# Mutating a nanobody against a Mucilaginibacter Arm DNA-binding domain

The target is an Arm DNA-binding domain-containing protein from Mucilaginibacter, and the sequence used may represent just one domain of it. The site lies across strands and adjoining loops, where hydrophobic side chains sit among many charged ones, particularly lysines.

Target sequence: MKTSQSFGVHFSIKKGREKEDGKTKVYASVTVNKEKVIIALPHFVNAESWDKGRGCVKVRLPEAKESNTYLEQVRFTITTY

Starting binder, a nanobody (VHH) of 122 residues: QVQLQESGGGLVQAGGSLRLSCAVSGSDYRIINEDWYRQAPGKQRELVASLLASGPTDYADSVKGRFTITRDNAKNTVYLQMNSLKPEDTAVYYCHADAQPRRPPGDMEDYWGQGTQVTVSS

Here is the predicted structure of the unmutated complex.
Amino acid sequence: MKTSQSFGVHFSIKKGREKEDGKTKVYASVTVNKEKVIIALPHFVNAESWDKGRGCVKVRLPEAKESNTYLEQVRFTITTY
Amino acid sequence: QVQLQESGGGLVQAGGSLRLSCAVSGSDYRIINEDWYRQAPGKQRELVASLLASGPTDYADSVKGRFTITRDNAKNTVYLQMNSLKPEDTAVYYCHADAQPRRPPGDMEDYWGQGTQVTVSS
């Protein structure tokens, strides 16, 4: 059955949205075929630690392991269902 | 377009409570999340409370345990219940929403209310 389905998940933040501690909400942009849905995640990251090009926390930073593991779990959950 | 209208601000004594309301109107948008911000004189605007469309909430540390954000879907209204108010809570409070257009589909846009003044006297 050969269904071919375009599917992408990208994570981003939006500048100017920080709490006083510099943390801001992460958004997931989910594309299924030609339709894009944006979801706000219950996940806050330090805006200065964000790698916009990779859509994750800068991998060399100490906080990256926990945060980026969470983001990959979110990506996996979205793409399996 | 999405439109946001705040109400419920005013003058209250320290230790008191207020409930802010934000009526949300508009068509052809999907709400992604709703927030309350505040801006005190001489300070930057800061996120106070956030409510995701999926239900989770988050709060600034300075208000955690005292403020509660909720939504009444039937009234399309977001509330901020503010208890145990302190003089440092004095600010203009702004309702905010992130929303995505449905027709035509588009990127996320943000919308702001005009603000409502909360003044907490000692």

All structures and binding outcomes here come from computation, and none was measured. Residues are numbered sequentially along each chain, not by an antibody scheme. Every mutation was made in the binder, on the best design so far, called the current lead.

## 1. L52I/G106Y

The complex between the target and the binder bearing L52I/G106Y was predicted to be tighter than the starting one. In CDR2, isoleucine lay against the same target residues as leucine had: K25, A40, L41 and P42. In CDR3, G106 had made no steady contact, whereas tyrosine rested on the target's E35 and K36. An aromatic ring can cover the aliphatic stems of such charged side chains, which may explain the gain, but neither mutation was tested alone. Both were carried forward.

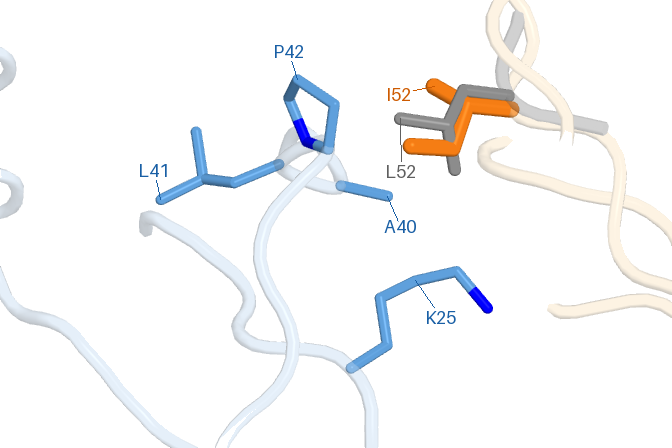
L52I beside target K25, A40, L41 and P42, with the old side chain gray, the new one orange and the target's residues blue. Throughout, dashed lines are the polar contacts of just the one model drawn; the text follows the consensus of the predictions, so the two can differ.

## 2. D58N

When the binder took on D58N, the predicted result was an improvement in binding. This CDR2 aspartate had formed a salt bridge with the target's K19 while lying against F44. Asparagine kept the F44 contact and met K19 through a hydrogen bond instead. A neutral amide is cheaper to desolvate than a carboxylate, so it may be better suited to a spot beside an aromatic ring. D58N joined the current lead.

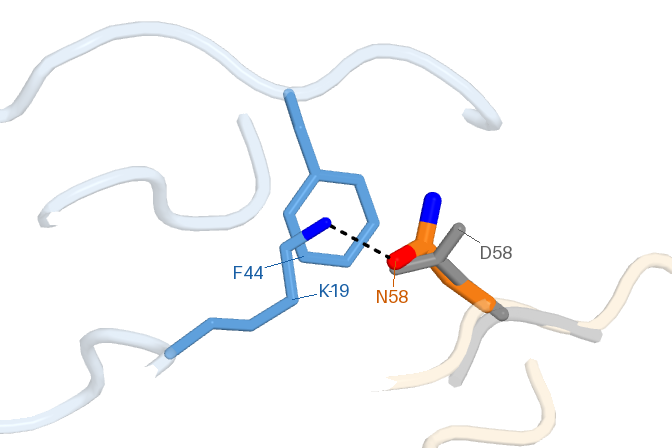
D58N with target K19 and F44.

## 3. A53R

Once A53R was made, the modelled interaction with the target was undermined. Neither alanine nor arginine at this CDR2 position touched the target consistently, but the binder's I32 lost its packing against target Y27. The effect was presumably indirect, perhaps a nudge to neighboring CDR1. Alanine stayed.

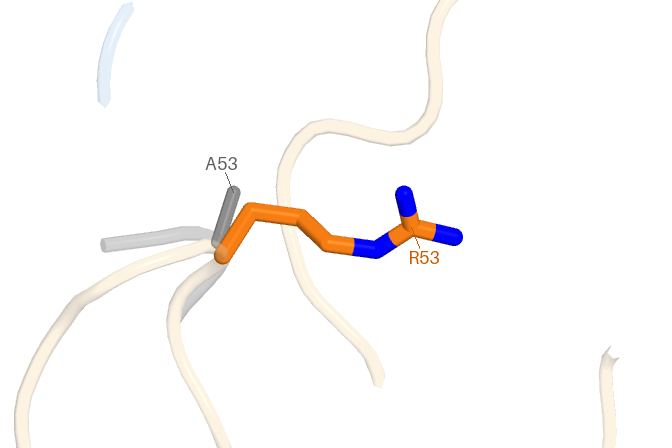
A53R, with no target residue close enough to be drawn.

## 4. R30Y/S50G

Under R30Y/S50G, predicted affinity fell sharply, and the binder could not be placed reliably. In the current lead, R30 of CDR1 hydrogen-bonded to the backbone of target I38, and S50 of CDR2 to target K25. Glycine has no hydroxyl to offer the lysine, and tyrosine is a poor mimic of arginine. Either change could have been responsible, and neither was kept.

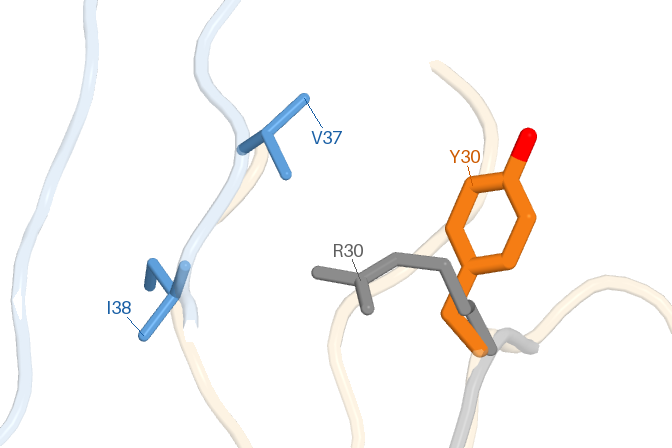
R30Y near target V37 and I38, with the variant laid onto the earlier design's pose.

## 5. P105G

For P105G, the prediction was that binding held about steady. The CDR3 proline had only grazed target K36, and glycine brushed K34, E35 and K36. Elsewhere, the binder's I32 gained packing on target I39 and its P104 on E35, while its Q100 slipped off V37 and its Y106 off E35 and K36. These exchanges apparently balanced out, and the current lead was unchanged.

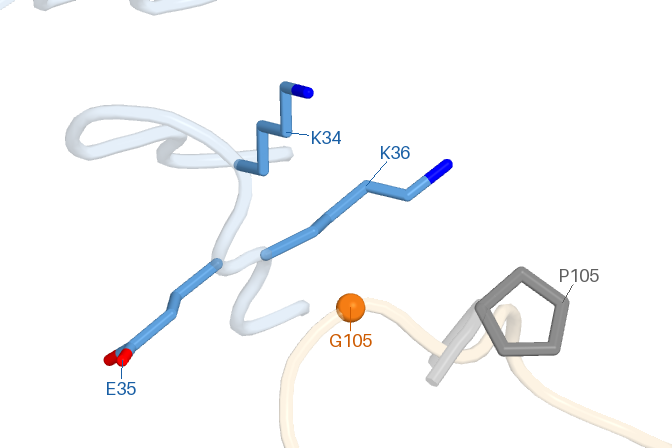
P105G with target K34, E35 and K36.

## 6. N33W

The N33W variant, set against the current lead, was predicted to be a far weaker binder, with no convincing docked arrangement. N33 of CDR1 had nestled against target K25, the lysine also held by the binder's D35 and S50. An indole was probably too bulky for that crowded spot, and asparagine was retained.

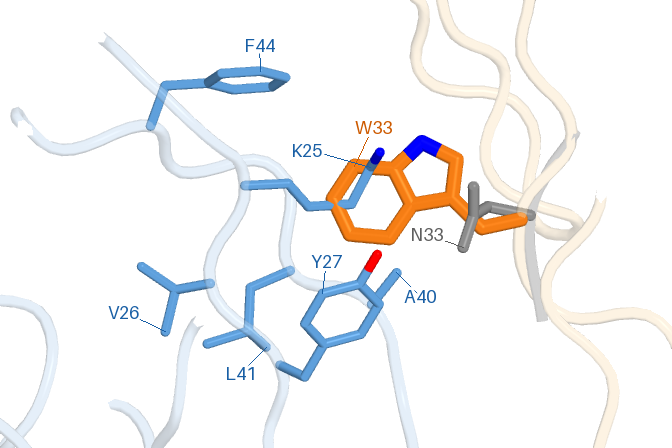
N33W among target K25, V26, Y27, A40, L41 and F44, with the variant laid onto the earlier design's pose.

## 7. N33L/D35Y/D107Q

With N33L/D35Y/D107Q, the complex was likely much looser, and no dependable pose emerged. Besides replacing the asparagine against target K25, this removed the carboxylates that paired with target lysines: D35 with K25, and D107 in CDR3 with K36. Losing charge complementarity is a plausible cause, although the individual effects could not be separated. The variant was dropped.

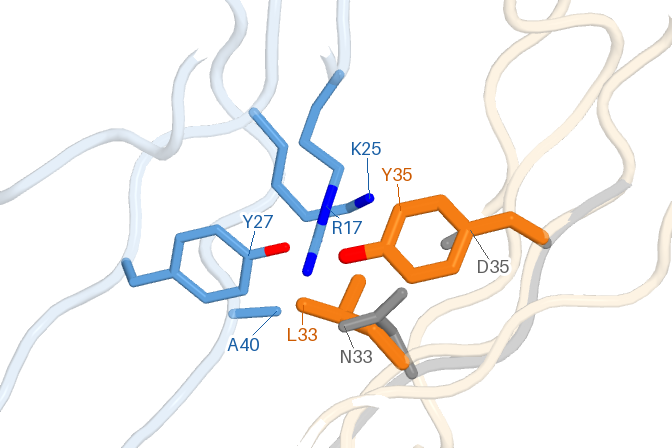
N33L/D35Y near target R17, K25, Y27 and A40, with the variant laid onto the earlier design's pose.

## 8. M108V

Giving the binder M108V resulted in a large predicted loss of binding. The CDR3 methionine had stretched across the target's K14, Y27 and I38, whereas valine reached only I38. Hydrophobicity alone seemed insufficient: this patch apparently needed a long, flexible side chain to cover it. Methionine stayed.

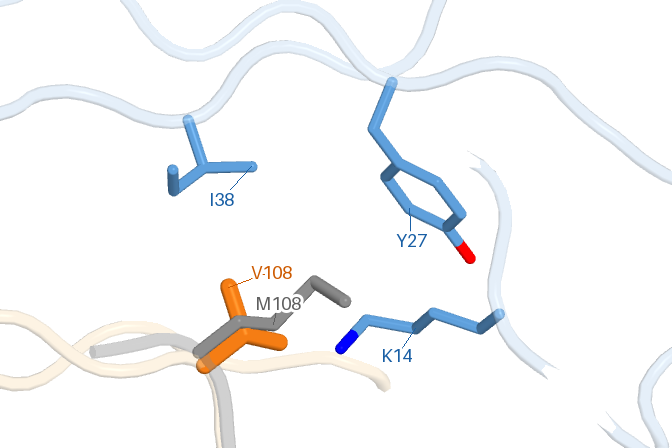
M108V with target K14, Y27 and I38.

## 9. D98G

With D98G in place, the computed interaction was severely undermined, leaving the binder without a well-defined position. D98 in CDR3 had formed a salt bridge with target R17, and had both hydrogen-bonded to and packed against target Y27. Glycine can do none of this and also loosens the backbone. As a lone mutation, it made a good case for the aspartate as an anchor, and it was rejected.

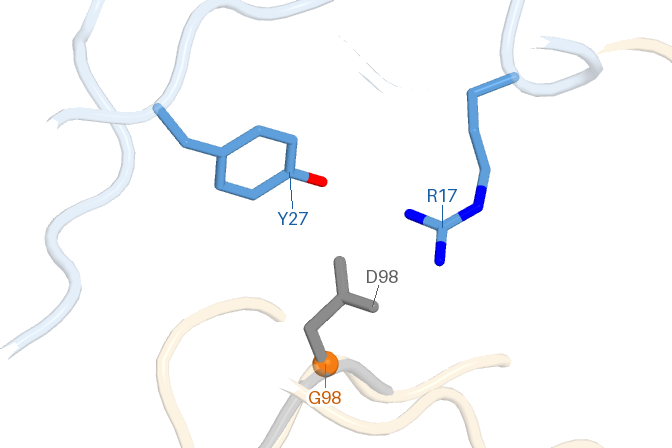
D98G near target R17 and Y27, with the variant laid onto the earlier design's pose.

## 10. I32V/P56D

Under I32V/P56D, expected affinity stayed about the same. Valine in CDR1 covered target Y27, I38 and A40 just as isoleucine had, and aspartate in CDR2 leaned on target P42 as proline had. A slightly smaller branched hydrophobe thus seemed adequate at 32, and position 56 seemed able to take a charge. With no clear gain, neither was adopted.

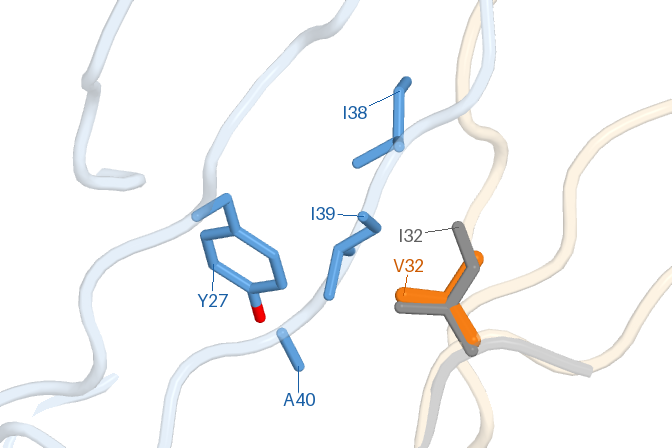
I32V with target Y27, I38, I39 and A40.

## 11. I52Y

For I52Y, the prediction was that binding deteriorated greatly. Tyrosine retained isoleucine's contacts with target K25, A40, L41 and P42, and even added a hydrogen bond to the L41 backbone. The contacts therefore did not explain the result. The ring may have fitted poorly in a space that accepted both leucine and isoleucine. I52 remained.

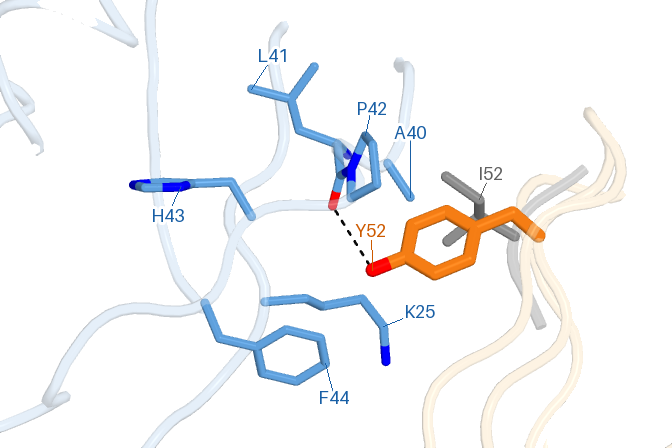
I52Y among target K25, A40, L41, P42, H43 and F44.

## 12. D98W/Y106T/D110Y

The D98W/Y106T/D110Y variant was modelled as a much weaker binder than the current lead, and its docking was unresolved. The binder's D98 and D110 had both paired with target R17, and both became large neutral aromatics. Threonine also replaced the ring that had rested on target E35 and K36. Given D98G, losing D98 might have sufficed, so little could be concluded about the other positions. None of the three was kept.

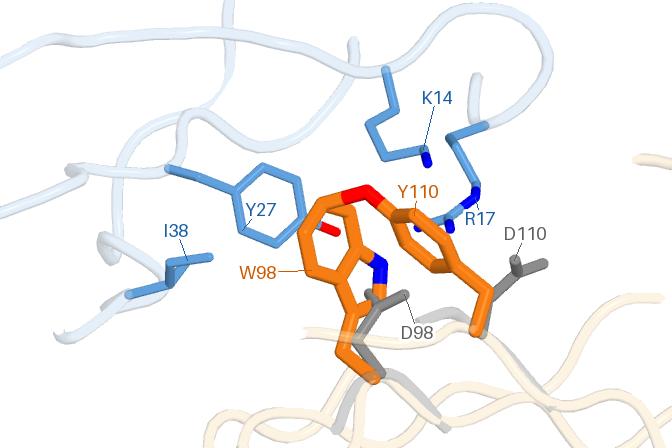
D98W/D110Y near target K14, R17, Y27 and I38, with the variant laid onto the earlier design's pose.

## 13. I32P/D98Y

The complex bearing I32P/D98Y was likely far looser, with no trustworthy binding geometry. Tyrosine could not reproduce the salt bridge from D98 to target R17, consistent with the other replacements there. Proline may also have distorted CDR1 where I32 had lain on target Y27, I38 and A40. The pair was discarded.

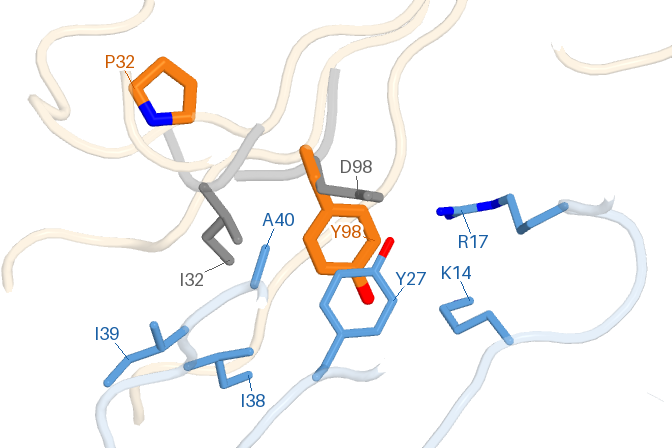
D98Y/I32P near target K14, R17, Y27, I38, I39 and A40, with the variant laid onto the earlier design's pose.

## 14. R30S/S50N/D110S

Putting R30S/S50N/D110S into the binder led to a heavy predicted loss of binding. The original residues had engaged the target's I38 backbone, K25 and R17, respectively. The variant docked differently, with its S30 against target F76, its N50 against target K65 and its S110 in no lasting contact. These new contacts probably reflected loss of the original binding mode rather than a useful second site. The current lead stood.

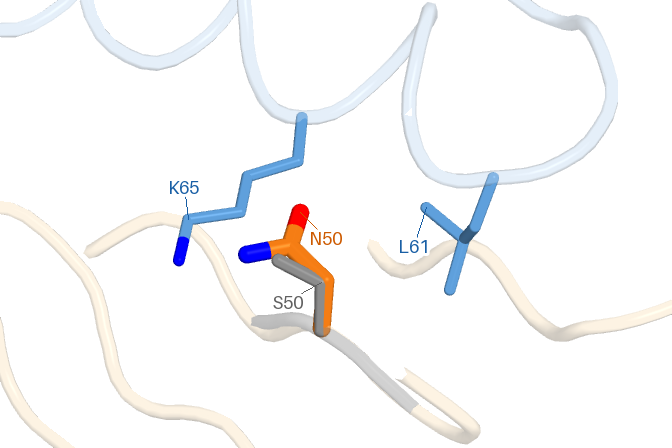
S50N near target L61 and K65, with the old binder laid onto the new pose.

## 15. S50Q/N58D/Y106N

Once S50Q/N58D/Y106N was introduced, the predicted interaction was weakened. Q50 gave up serine's hydrogen bond and merely skimmed target K25 and F44, and the binder's D35 lost its salt bridge to K25. D58 restored the salt bridge to target K19, reversing an earlier favorable mutation. N106 packed on target K36 and hydrogen-bonded to its backbone, but no longer covered E35.

In the framework, the binder's Y37 and L47 lost contacts with target R17 and E18, respectively. New links, including binder H96 to target R17 and binder D110 to target K14, apparently did not compensate. The variant was set aside.

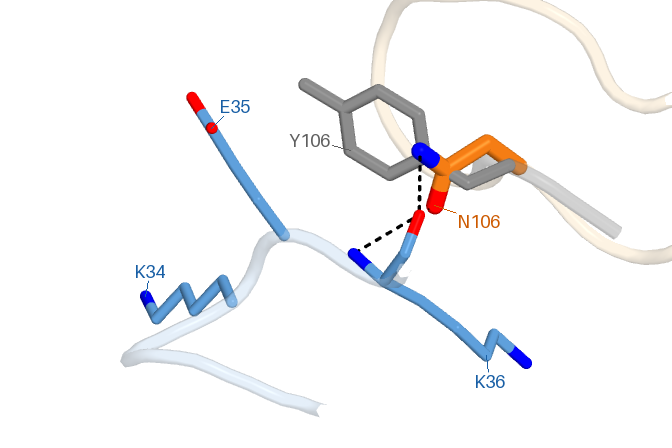
Y106N with target K34, E35 and K36.

## 16. D28I/A99S/P105G

Under D28I/A99S/P105G, predicted affinity went up. Positions 28 in CDR1 and 99 in CDR3 had no steady target contact before or after, and G105 lost proline's light touch on target K36. The changes appeared elsewhere: the backbone of binder Y106 hydrogen-bonded to target K36, and binder D107 now paired with target K14. Meanwhile, the binder's R30 and Q100 lost hydrogen bonds to the target backbone at I38 and K36, respectively, and its D98 stopped packing on Y27.

The loops may have settled into a better arrangement. P105G alone had been neutral, so the gain presumably required at least one of the others. All three entered the current lead.

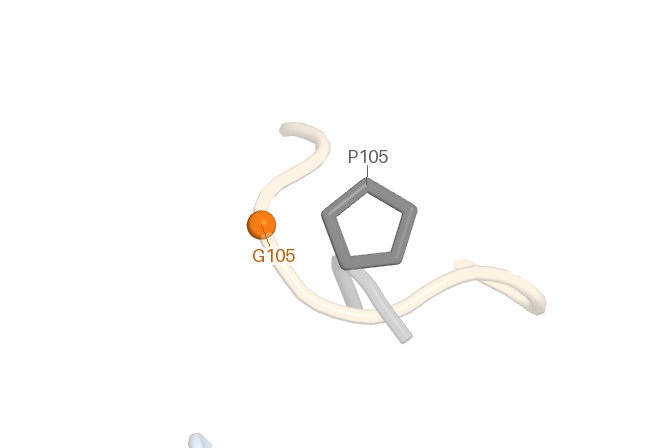
P105G, with no target residue close enough to be drawn.

## 17. I32T/N58Q/Y59S

For I32T/N58Q/Y59S, the calculation indicated that binding deteriorated markedly, and it settled on no clear pose. Threonine resembles the tolerated valine in shape, but would bring a hydroxyl to the nonpolar surface of target Y27, I38 and A40. Glutamine lengthened the amide that had met target K19 and F44, while Y59 in CDR2 had only brushed K19. The cause could not be assigned, and none was retained.

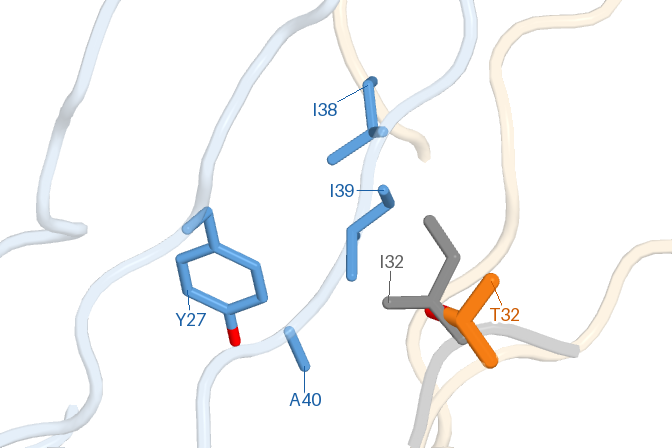
I32T near target Y27, I38, I39 and A40, with the variant laid onto the earlier design's pose.

## 18. I32G/D35E/Y59M

The I32G/D35E/Y59M variant was expected to bind far more weakly than the current lead, and gave no credible complex. Glycine removed the side chain covering target Y27, I38 and A40. Glutamate kept the charge of D35, but its extra length might have misaligned the salt bridge to target K25. Methionine replaced a tyrosine only marginally in touch with target K19. Again the effects were entangled, and the variant was dropped.

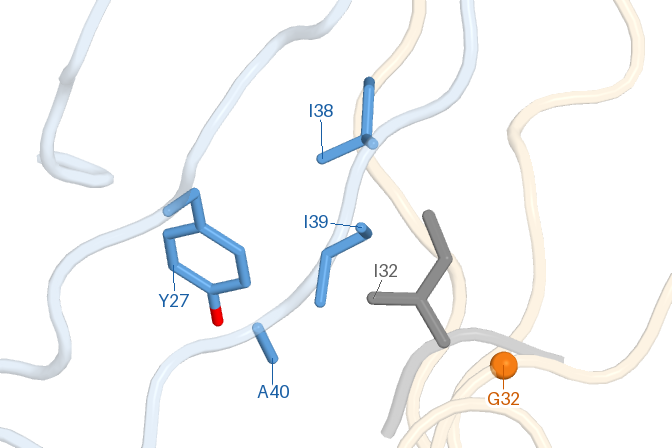
I32G with target Y27, I38, I39 and A40.

## 19. D107M

The complex formed with the D107M binder was likely much looser than with the current lead. Aspartate had paired with target K14, whereas methionine found no steady partner. The pose shifted, the binder's I52 came away from target K25 and L41, and its D98 lost the salt bridge to R17. This suggested that the charge at 107 helped hold the whole interface in register, and D107 was kept.

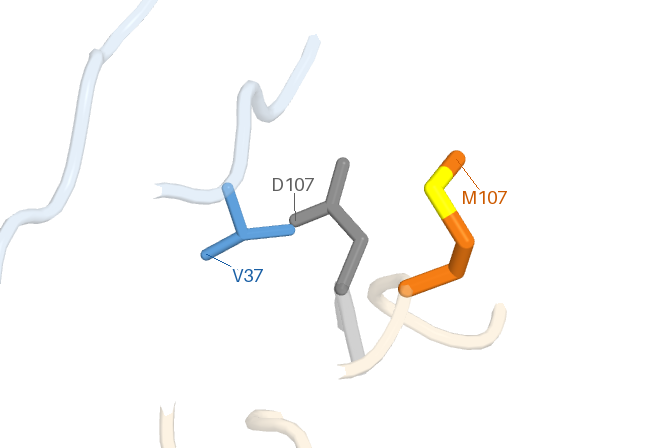
D107M near target V37, with the old binder laid onto the new pose.

## The best design and what the target wants

Variant 16 was the best overall, carrying D28I/L52I/D58N/A99S/P105G/G106Y. It was predicted to bind far better than the starting design, with a confidently modelled interface.

Final sequence: QVQLQESGGGLVQAGGSLRLSCAVSGSIYRIINEDWYRQAPGKQRELVASLIASGPTNYADSVKGRFTITRDNAKNTVYLQMNSLKPEDTAVYYCHADSQPRRPGYDMEDYWGQGTQVTVSS

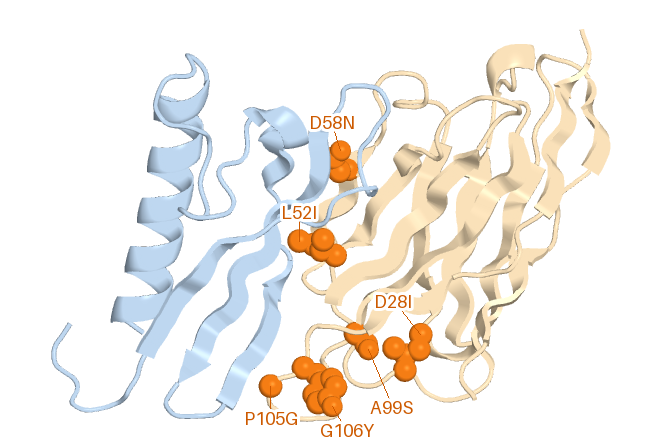
The whole final complex, with the target pale blue, the binder pale orange and the side chains that differ from the start as orange spheres.

The predictions favored acidic binder residues facing the target's basic ones. Single mutations supported D98, opposite target R17 and Y27, and D107, opposite K14. D35 and S50 at target K25, and D110 at R17, also looked worth preserving, though they were changed only in combinations. Charge pairing was not always preferred: beside target K19 and F44, neutral N58 did better than aspartate.

On the target's nonpolar surface, the predictions favored closely fitting aliphatic side chains: isoleucine or valine at binder position 32 over Y27, I38 and A40, isoleucine at 52 against K25 and A40 through P42, and a long methionine at 108 across K14, Y27 and I38. The best design also kept the compact N33 against target K25, with Q100 and Y106 along the strand running from K36 to I38.

They disfavored large aromatics at binder positions 33 and 52, arginine at 53, shortening 108 to valine, and removing the carboxylates at 98 or 107. Positions 56 and 105, by contrast, appeared to leave room for variation.